# Mutating a minibinder against FlgN

The target is the FlgN protein from Chloracidobacterium.

Target sequence: MKTRQQIDREERSLRDLREAGRALETLTRRLAKRFDAVPKGTRPQLSKQDLEDLKQVEKLAKRVRDLQGARGDGEDATPLPGDFSEQIALLAQLGTEVRQQSEQVSRHTVSVGILARTTRLLRLSRVLRATDL

Starting binder sequence: SSKERAKKYAQLIKDLFKSALKQGVDPKIIKELEENTKENLKSVKTPAEQEKVYKILYKAYQKKVKALLQ

Folding the sequences together gives this model.
């Protein structure tokens, strides 16, 4: 039988997961909107704020993974698009999907879909940041 | 093979849940995790994908069961 403290931790963990999912959606959509006019085949210079926002995407993705019981960044060999416009659109799509799935997870369940998408978010954020370095 | 490794992880999950029940974890939670496994596999078609899913779930379930037993 669970203690009151254990129930409170589980409820807080679920609330935190949903908050992190909403933050991921908001942040990735904001990034994509800044670059929605970038032509295919063009790679824009990222601002300091853009780089900081991408670091925050990574932090949030790692937090979601931890709240879902994962360790580390996960493994994923799925190819990423090479085009910047496709990369930034994919970033926002993944953020939206993580938020949507986080609203469907109960206190005890694990979504492999969330874990796969957060791994892809981590990889994609690093690719976007590394191009400017 | 991927098929054999998927079967291994599926068995590891089964053994983990059996052990968790013996140690007093609420059977309703274990049933929920069993349904969670089924849901995560619903659209998975190849042995390689199945192995990946079972491996991810096994590691996450180990952490969740450990927390439930504390």

All structures and changes in binding described here are computed predictions, unconfirmed by measurement.

1. The first mutant changes the binder's E to W at position 32, K to G at 55, I to E at 56 and L to E at 57. E32 hydrogen-bonds to target S106, K55 has no steady contact, and I56 and L57 lie against target V112. According to the prediction, these mutations make the binder far worse at holding the target than the start. No reliable bound arrangement emerges, possibly because two charges replace hydrophobic contacts.

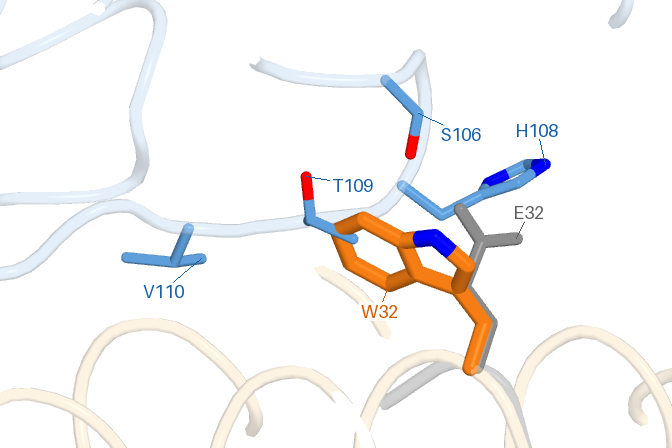
E to W at position 32, overlaid on the earlier pose, with the old side chain gray, the new orange, and target S106, H108 and T109 blue. The close-ups each come from a single predicted structure, whose polar contacts are dashed; a bond that most other predictions lack is treated as absent in the text.

2. Again from the start, this mutant has I to P at position 29, N to F at 40, A to Q at 60 and L to F at 68. I29 touches target K2 and H108, N40 hydrogen-bonds to the target backbone at V110 and V112, A60 meets target G69 and V110, and L68 makes only glancing contact. The mutant is expected to bind far less strongly. Its placement is uncertain; helix disruption by proline and lost hydrogen bonds are plausible causes.

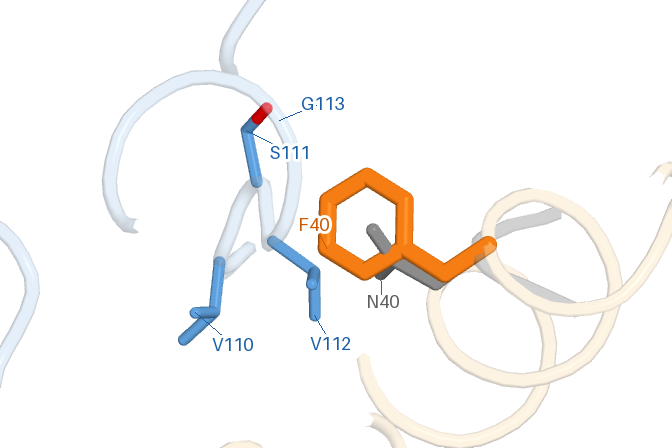
N to F at position 40, overlaid on the earlier pose beside target V110 and V112.

3. Next come K to N at position 55, which lacks steady contact, and K to N at 63, which forms a salt bridge with target D66. The mutant is predicted to perform better than the start and becomes the best design so far. N63 hydrogen-bonds to the backbone of target G69 and touches target R71, while binder I56 gains target L115. A neutral amide may suit the neighborhood of that arginine better than a positive lysine.

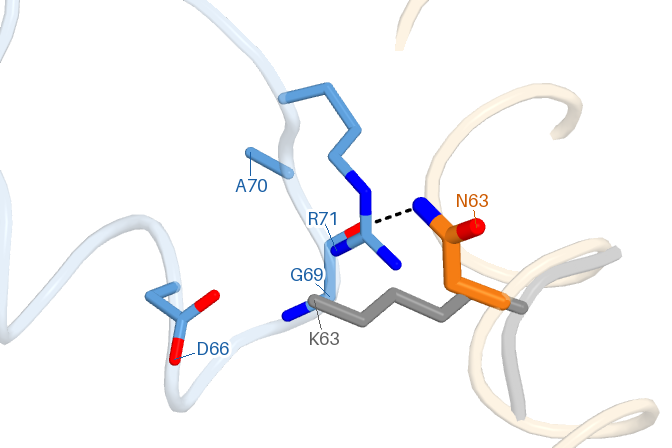
K to N at position 63, with target D66, G69 and R71.

4. Consider I to V at position 29, K to L at 59, A to I at 67 and L to F at 68. Only I29 has firm contacts, with target K2 and H108. Relative to the best design so far, predicted affinity is lowered. F68 reaches target K2, but V29 loses it and binder K64 loses target H108, which may outweigh the gain.

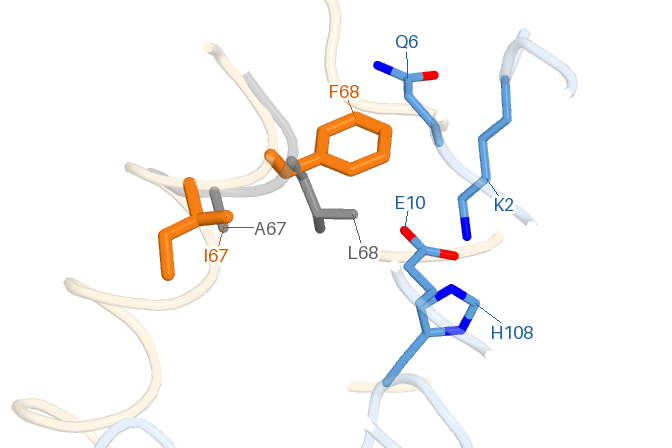
L to F at position 68 and A to I at 67, with target K2, Q6 and E10.

5. A to S at position 60 alters a residue nestled against target G69 and V110. Our model suggests that this hinders recognition of the target. S60 keeps only the V110 contact, so this snug site seems to prefer a small nonpolar group.

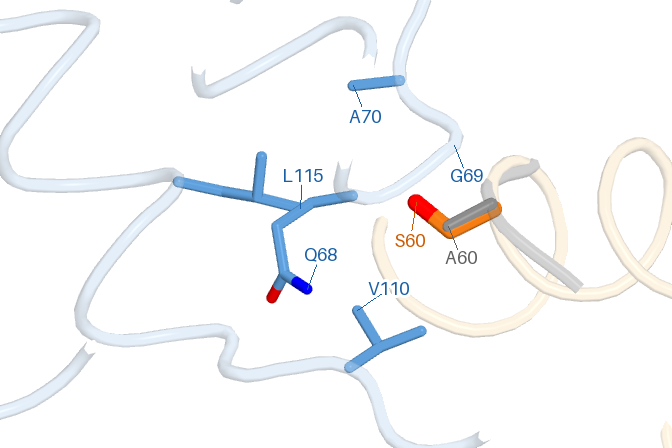
A to S at position 60, with target G69 and V110.

6. V to I at position 65 enlarges a residue with no steady target contact. According to the prediction, it makes the binder better at holding the target, and it is kept. I65 also stays off the target, but binder E32 regains a hydrogen bond to target S106 and contact with target H108, both lost in mutant 3. The effect may be indirect, through packing within the binder.

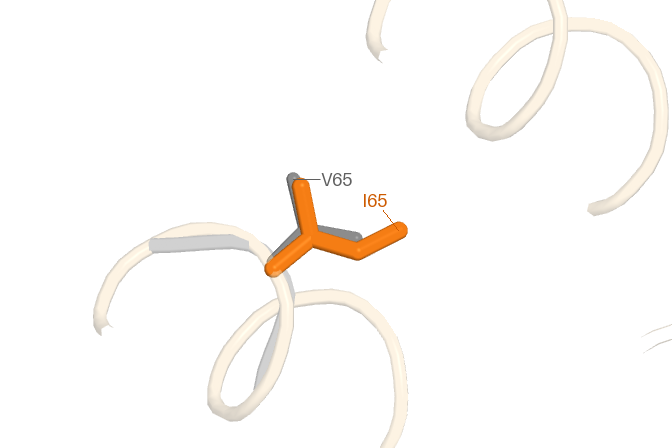
V to I at position 65, with no target residue near enough to draw.

7. N to E at position 40 replaces the amide bonded to the backbone of target V110 and V112. This mutant is predicted to bind less strongly than the best design so far. E40 keeps only the bond to V112 and adds contact with target S111. A likely reason is that asparagine's side chain both donates and accepts hydrogen bonds, whereas glutamate's only accepts.

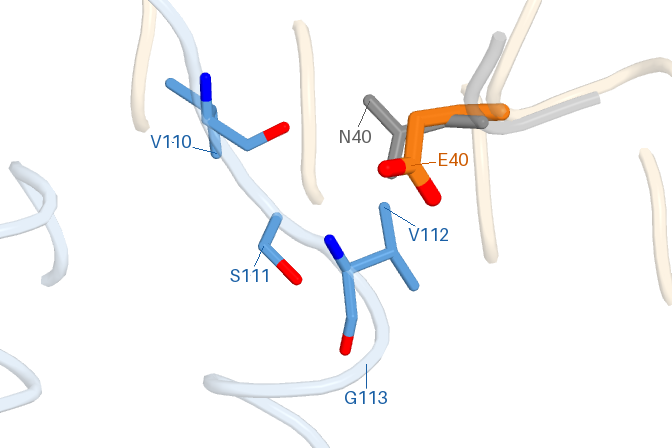
N to E at position 40, with target V110, S111 and V112.

8. This mutant combines V to A at position 53, N to K at 55, I to L at 56 and K to E at 59. V53 and I56 touch target V112, I56 also meets target L115, and the others make little or no contact. It is predicted to outperform the best design so far, and all four mutations are carried forward. A53 retains V112 while L56 retains only L115, so the contacts do not explain the gain.

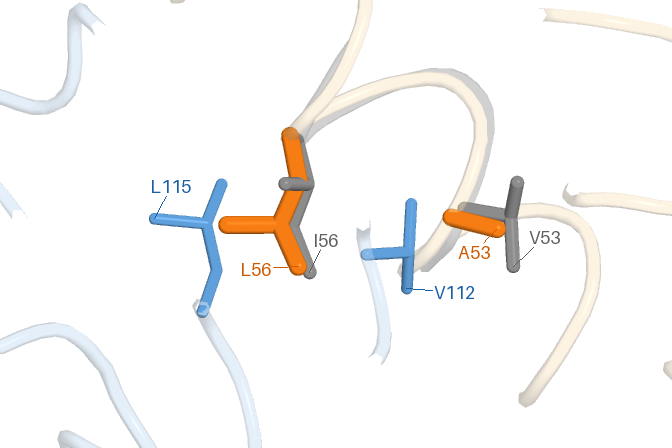
I to L at position 56 and V to A at 53, with target V112 and L115.

9. Consider I to N at position 29 and K to T at 64. Both original residues rest against target H108, and K64 also meets target Q68 and V110. Predicted affinity falls far below that of the best design so far. Both replacements merely graze the target, and binder L33 loses H108 too, suggesting that this histidine needs substantial hydrocarbon surface around it.

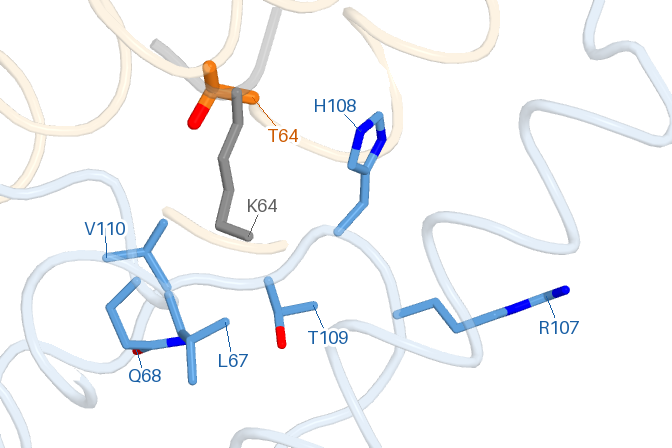
K to T at position 64, with target Q68, H108 and V110.

10. Here the mutations are A to V at position 10, A to G at 20, T to S at 46 and A to V at 60. Only A60 contacts the target, at G69 and V110. Our model suggests that the set greatly hinders recognition. V60 adds target A70, but binder L57 loses target V110 and binder K66 nears the like-charged target R71. Valine may wedge the surfaces out of alignment, though changes in the first helix could also matter.

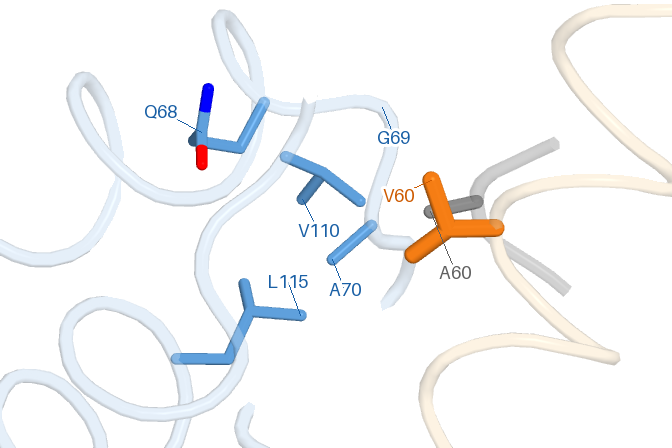
A to V at position 60, with target G69, A70 and V110.

11. This mutant has N to D at position 40, L to K at 56, A to G at 60 and K to R at 64. L56 touches target L115, and the other three engage target V110. According to the prediction, the binder becomes far worse at holding the target. No dependable complex emerges, perhaps because a hydrogen-bond donor and nonpolar packing disappear together.

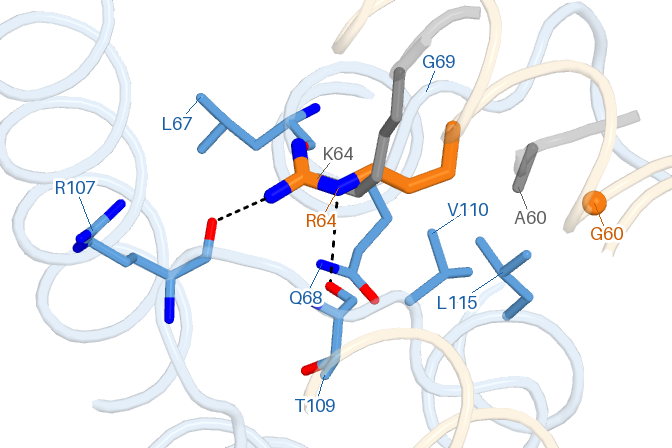
K to R at position 64 and A to G at 60, with target Q68, G69 and V110.

12. T to S at position 46 now appears alone, at a loop site without steady target contact. The mutant is expected to bind about as strongly as the best design so far, which stays unchanged. S46 likewise lacks contacts, so it is unlikely to explain mutant 10.

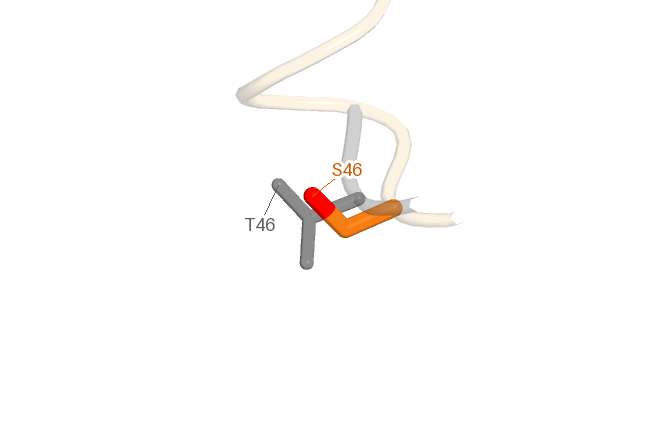
T to S at position 46, with no target residue near enough to draw.

13. Next are L to H at position 33, N to I at 40, K to R at 52 and K to R at 64. L33 and K64 touch target H108, N40 bonds to the target backbone, and K52 grazes target E75 and D76. The mutant is predicted to perform far worse than the best design so far. H33 and R64 gain backbone hydrogen bonds, and R64 pairs with target E10. These apparently cannot offset the hydrogen bonds lost at binder positions 32 and 40.

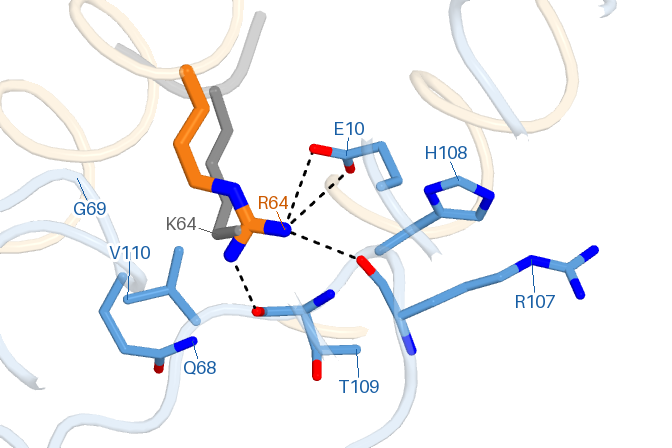
K to R at position 64, with target E10, R107 and T109.

14. Consider D to P at position 26, I to V at 29, N to I at 40 and Y to M at 61. D26 has no steady contact, I29 meets target K2 and H108, and N40 and Y61 engage target V110. Predicted affinity is greatly lowered. I40 touches target V112 without hydrogen bonds, and binder A53 and L56 lose their packing. Hydrophobic contact again seems a poor substitute for the amide.

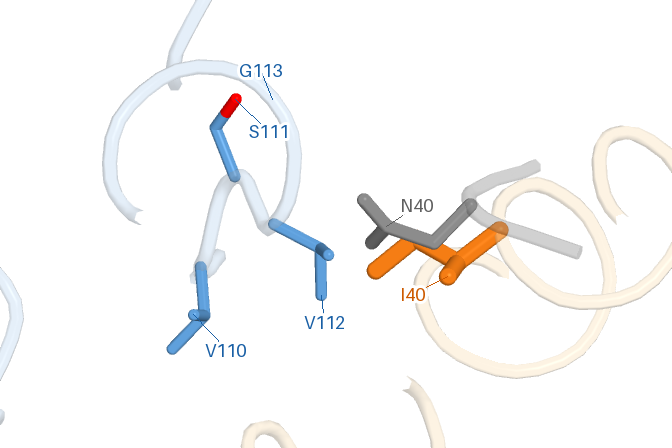
N to I at position 40, with target V110 and V112.

15. This mutant carries S to H at position 2, I to T at 13, Y to F at 58 and Y to Q at 61. Only Y61 contacts the target, at V110. Our model suggests that recognition is essentially unaffected, and the mutations are not kept. Q61 only brushes V110, so the aromatic ring appears dispensable.

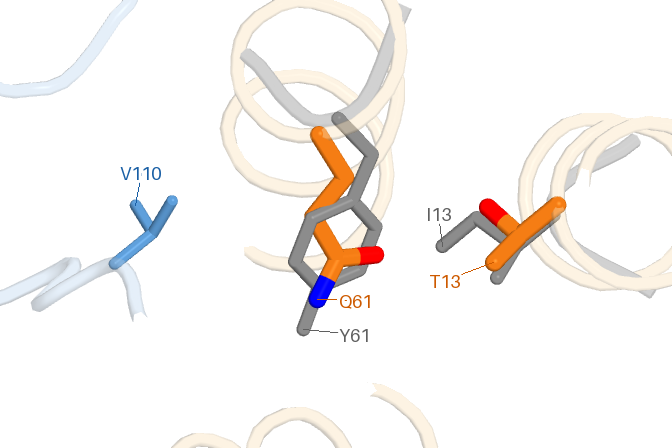
Y to Q at position 61 and I to T at 13, with target V110.

16. Now come I to W at position 29, N to Y at 40, Y to N at 61 and L to M at 68. The first three original residues line the target's H108 to V112 stretch, and L68 makes a backbone hydrogen bond with target Q6. According to the prediction, the binder becomes far worse at holding the target. It finds no convincing placement; bulky rings may crowd that stretch.

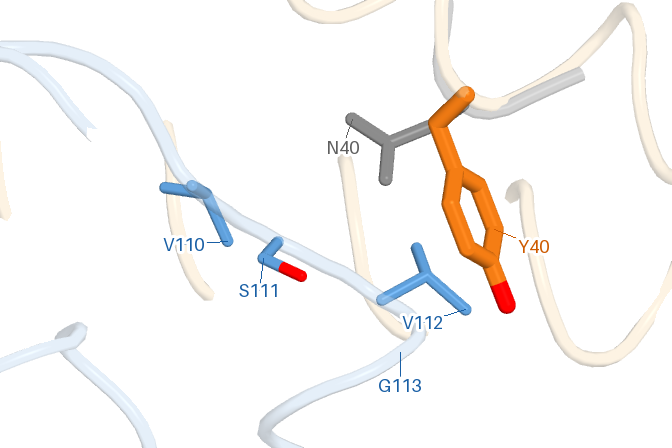
N to Y at position 40, overlaid on the earlier pose beside target V110 and V112.

17. This mutant has N to E at position 36, L to V at 57, N to I at 63 and L to V at 68. N36 and N63 bond to the target backbone at V110 and G69 respectively, L57 touches target V110 and V112, and L68 meets target Q6. The mutant is predicted to bind far less strongly. The bound arrangement is unresolved, but losing two backbone-binding amides is a plausible cause.

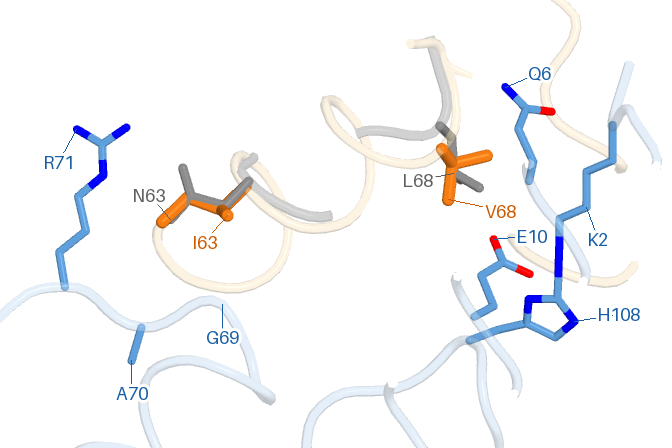
N to I at position 63 and L to V at 68, with target Q6, G69 and R71.

18. Here the mutations are V to A at position 44, L to W at 56, L to M at 57 and L to R at 68. V44 lacks steady contact, L56 touches target L115, L57 target V110 and V112, and L68 target Q6. The mutant is predicted to perform better than the best design so far and replaces it. W56 spreads over target G74, L115 and A116, and M57 retains V112. R68 hydrogen-bonds to target Q6 and H108 and forms a salt bridge with target E10, despite the positive target R107 nearby. Broader packing and new polar bonds may both contribute.

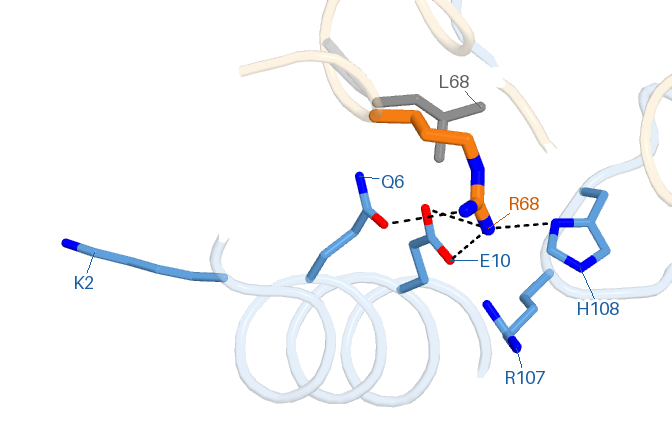
L to R at position 68, with target Q6, E10, R107 and H108.

Mutant 18 is the best design overall, with a confidently modelled interface and far better predicted binding than the start.

Final binder sequence: SSKERAKKYAQLIKDLFKSALKQGVDPKIIKELEENTKENLKSAKTPAEQEKAYKWMYEAYQNKIKARLQ

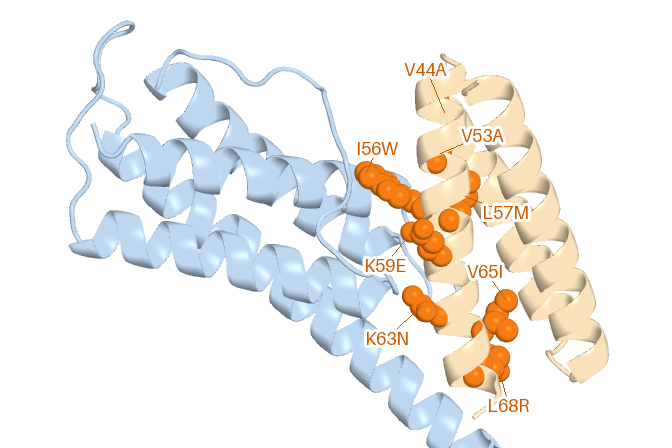
The final complex, with the target pale blue, the binder pale orange and side chains that differ from the start as orange spheres.

The predictions favor a binder that grips the target's S106 to V112 stretch. Binder N36 and N40 supply amides for backbone hydrogen bonds, E32 bonds to target S106, and I29, L33 and K64 surround target H108. Alanine suits binder position 60, nonpolar residues at 53 and 57 cover target V112, and isoleucine at 65 seems to help indirectly. A neutral amide at 63, a large aromatic at 56 and arginine at 68 are also favored, although each arrives with other mutations.

The predictions disfavor replacing N40 or adding bulk or polarity at 60. Combined mutants also argue against charges at 56 and 57, and against placing short polar side chains at both 29 and 64.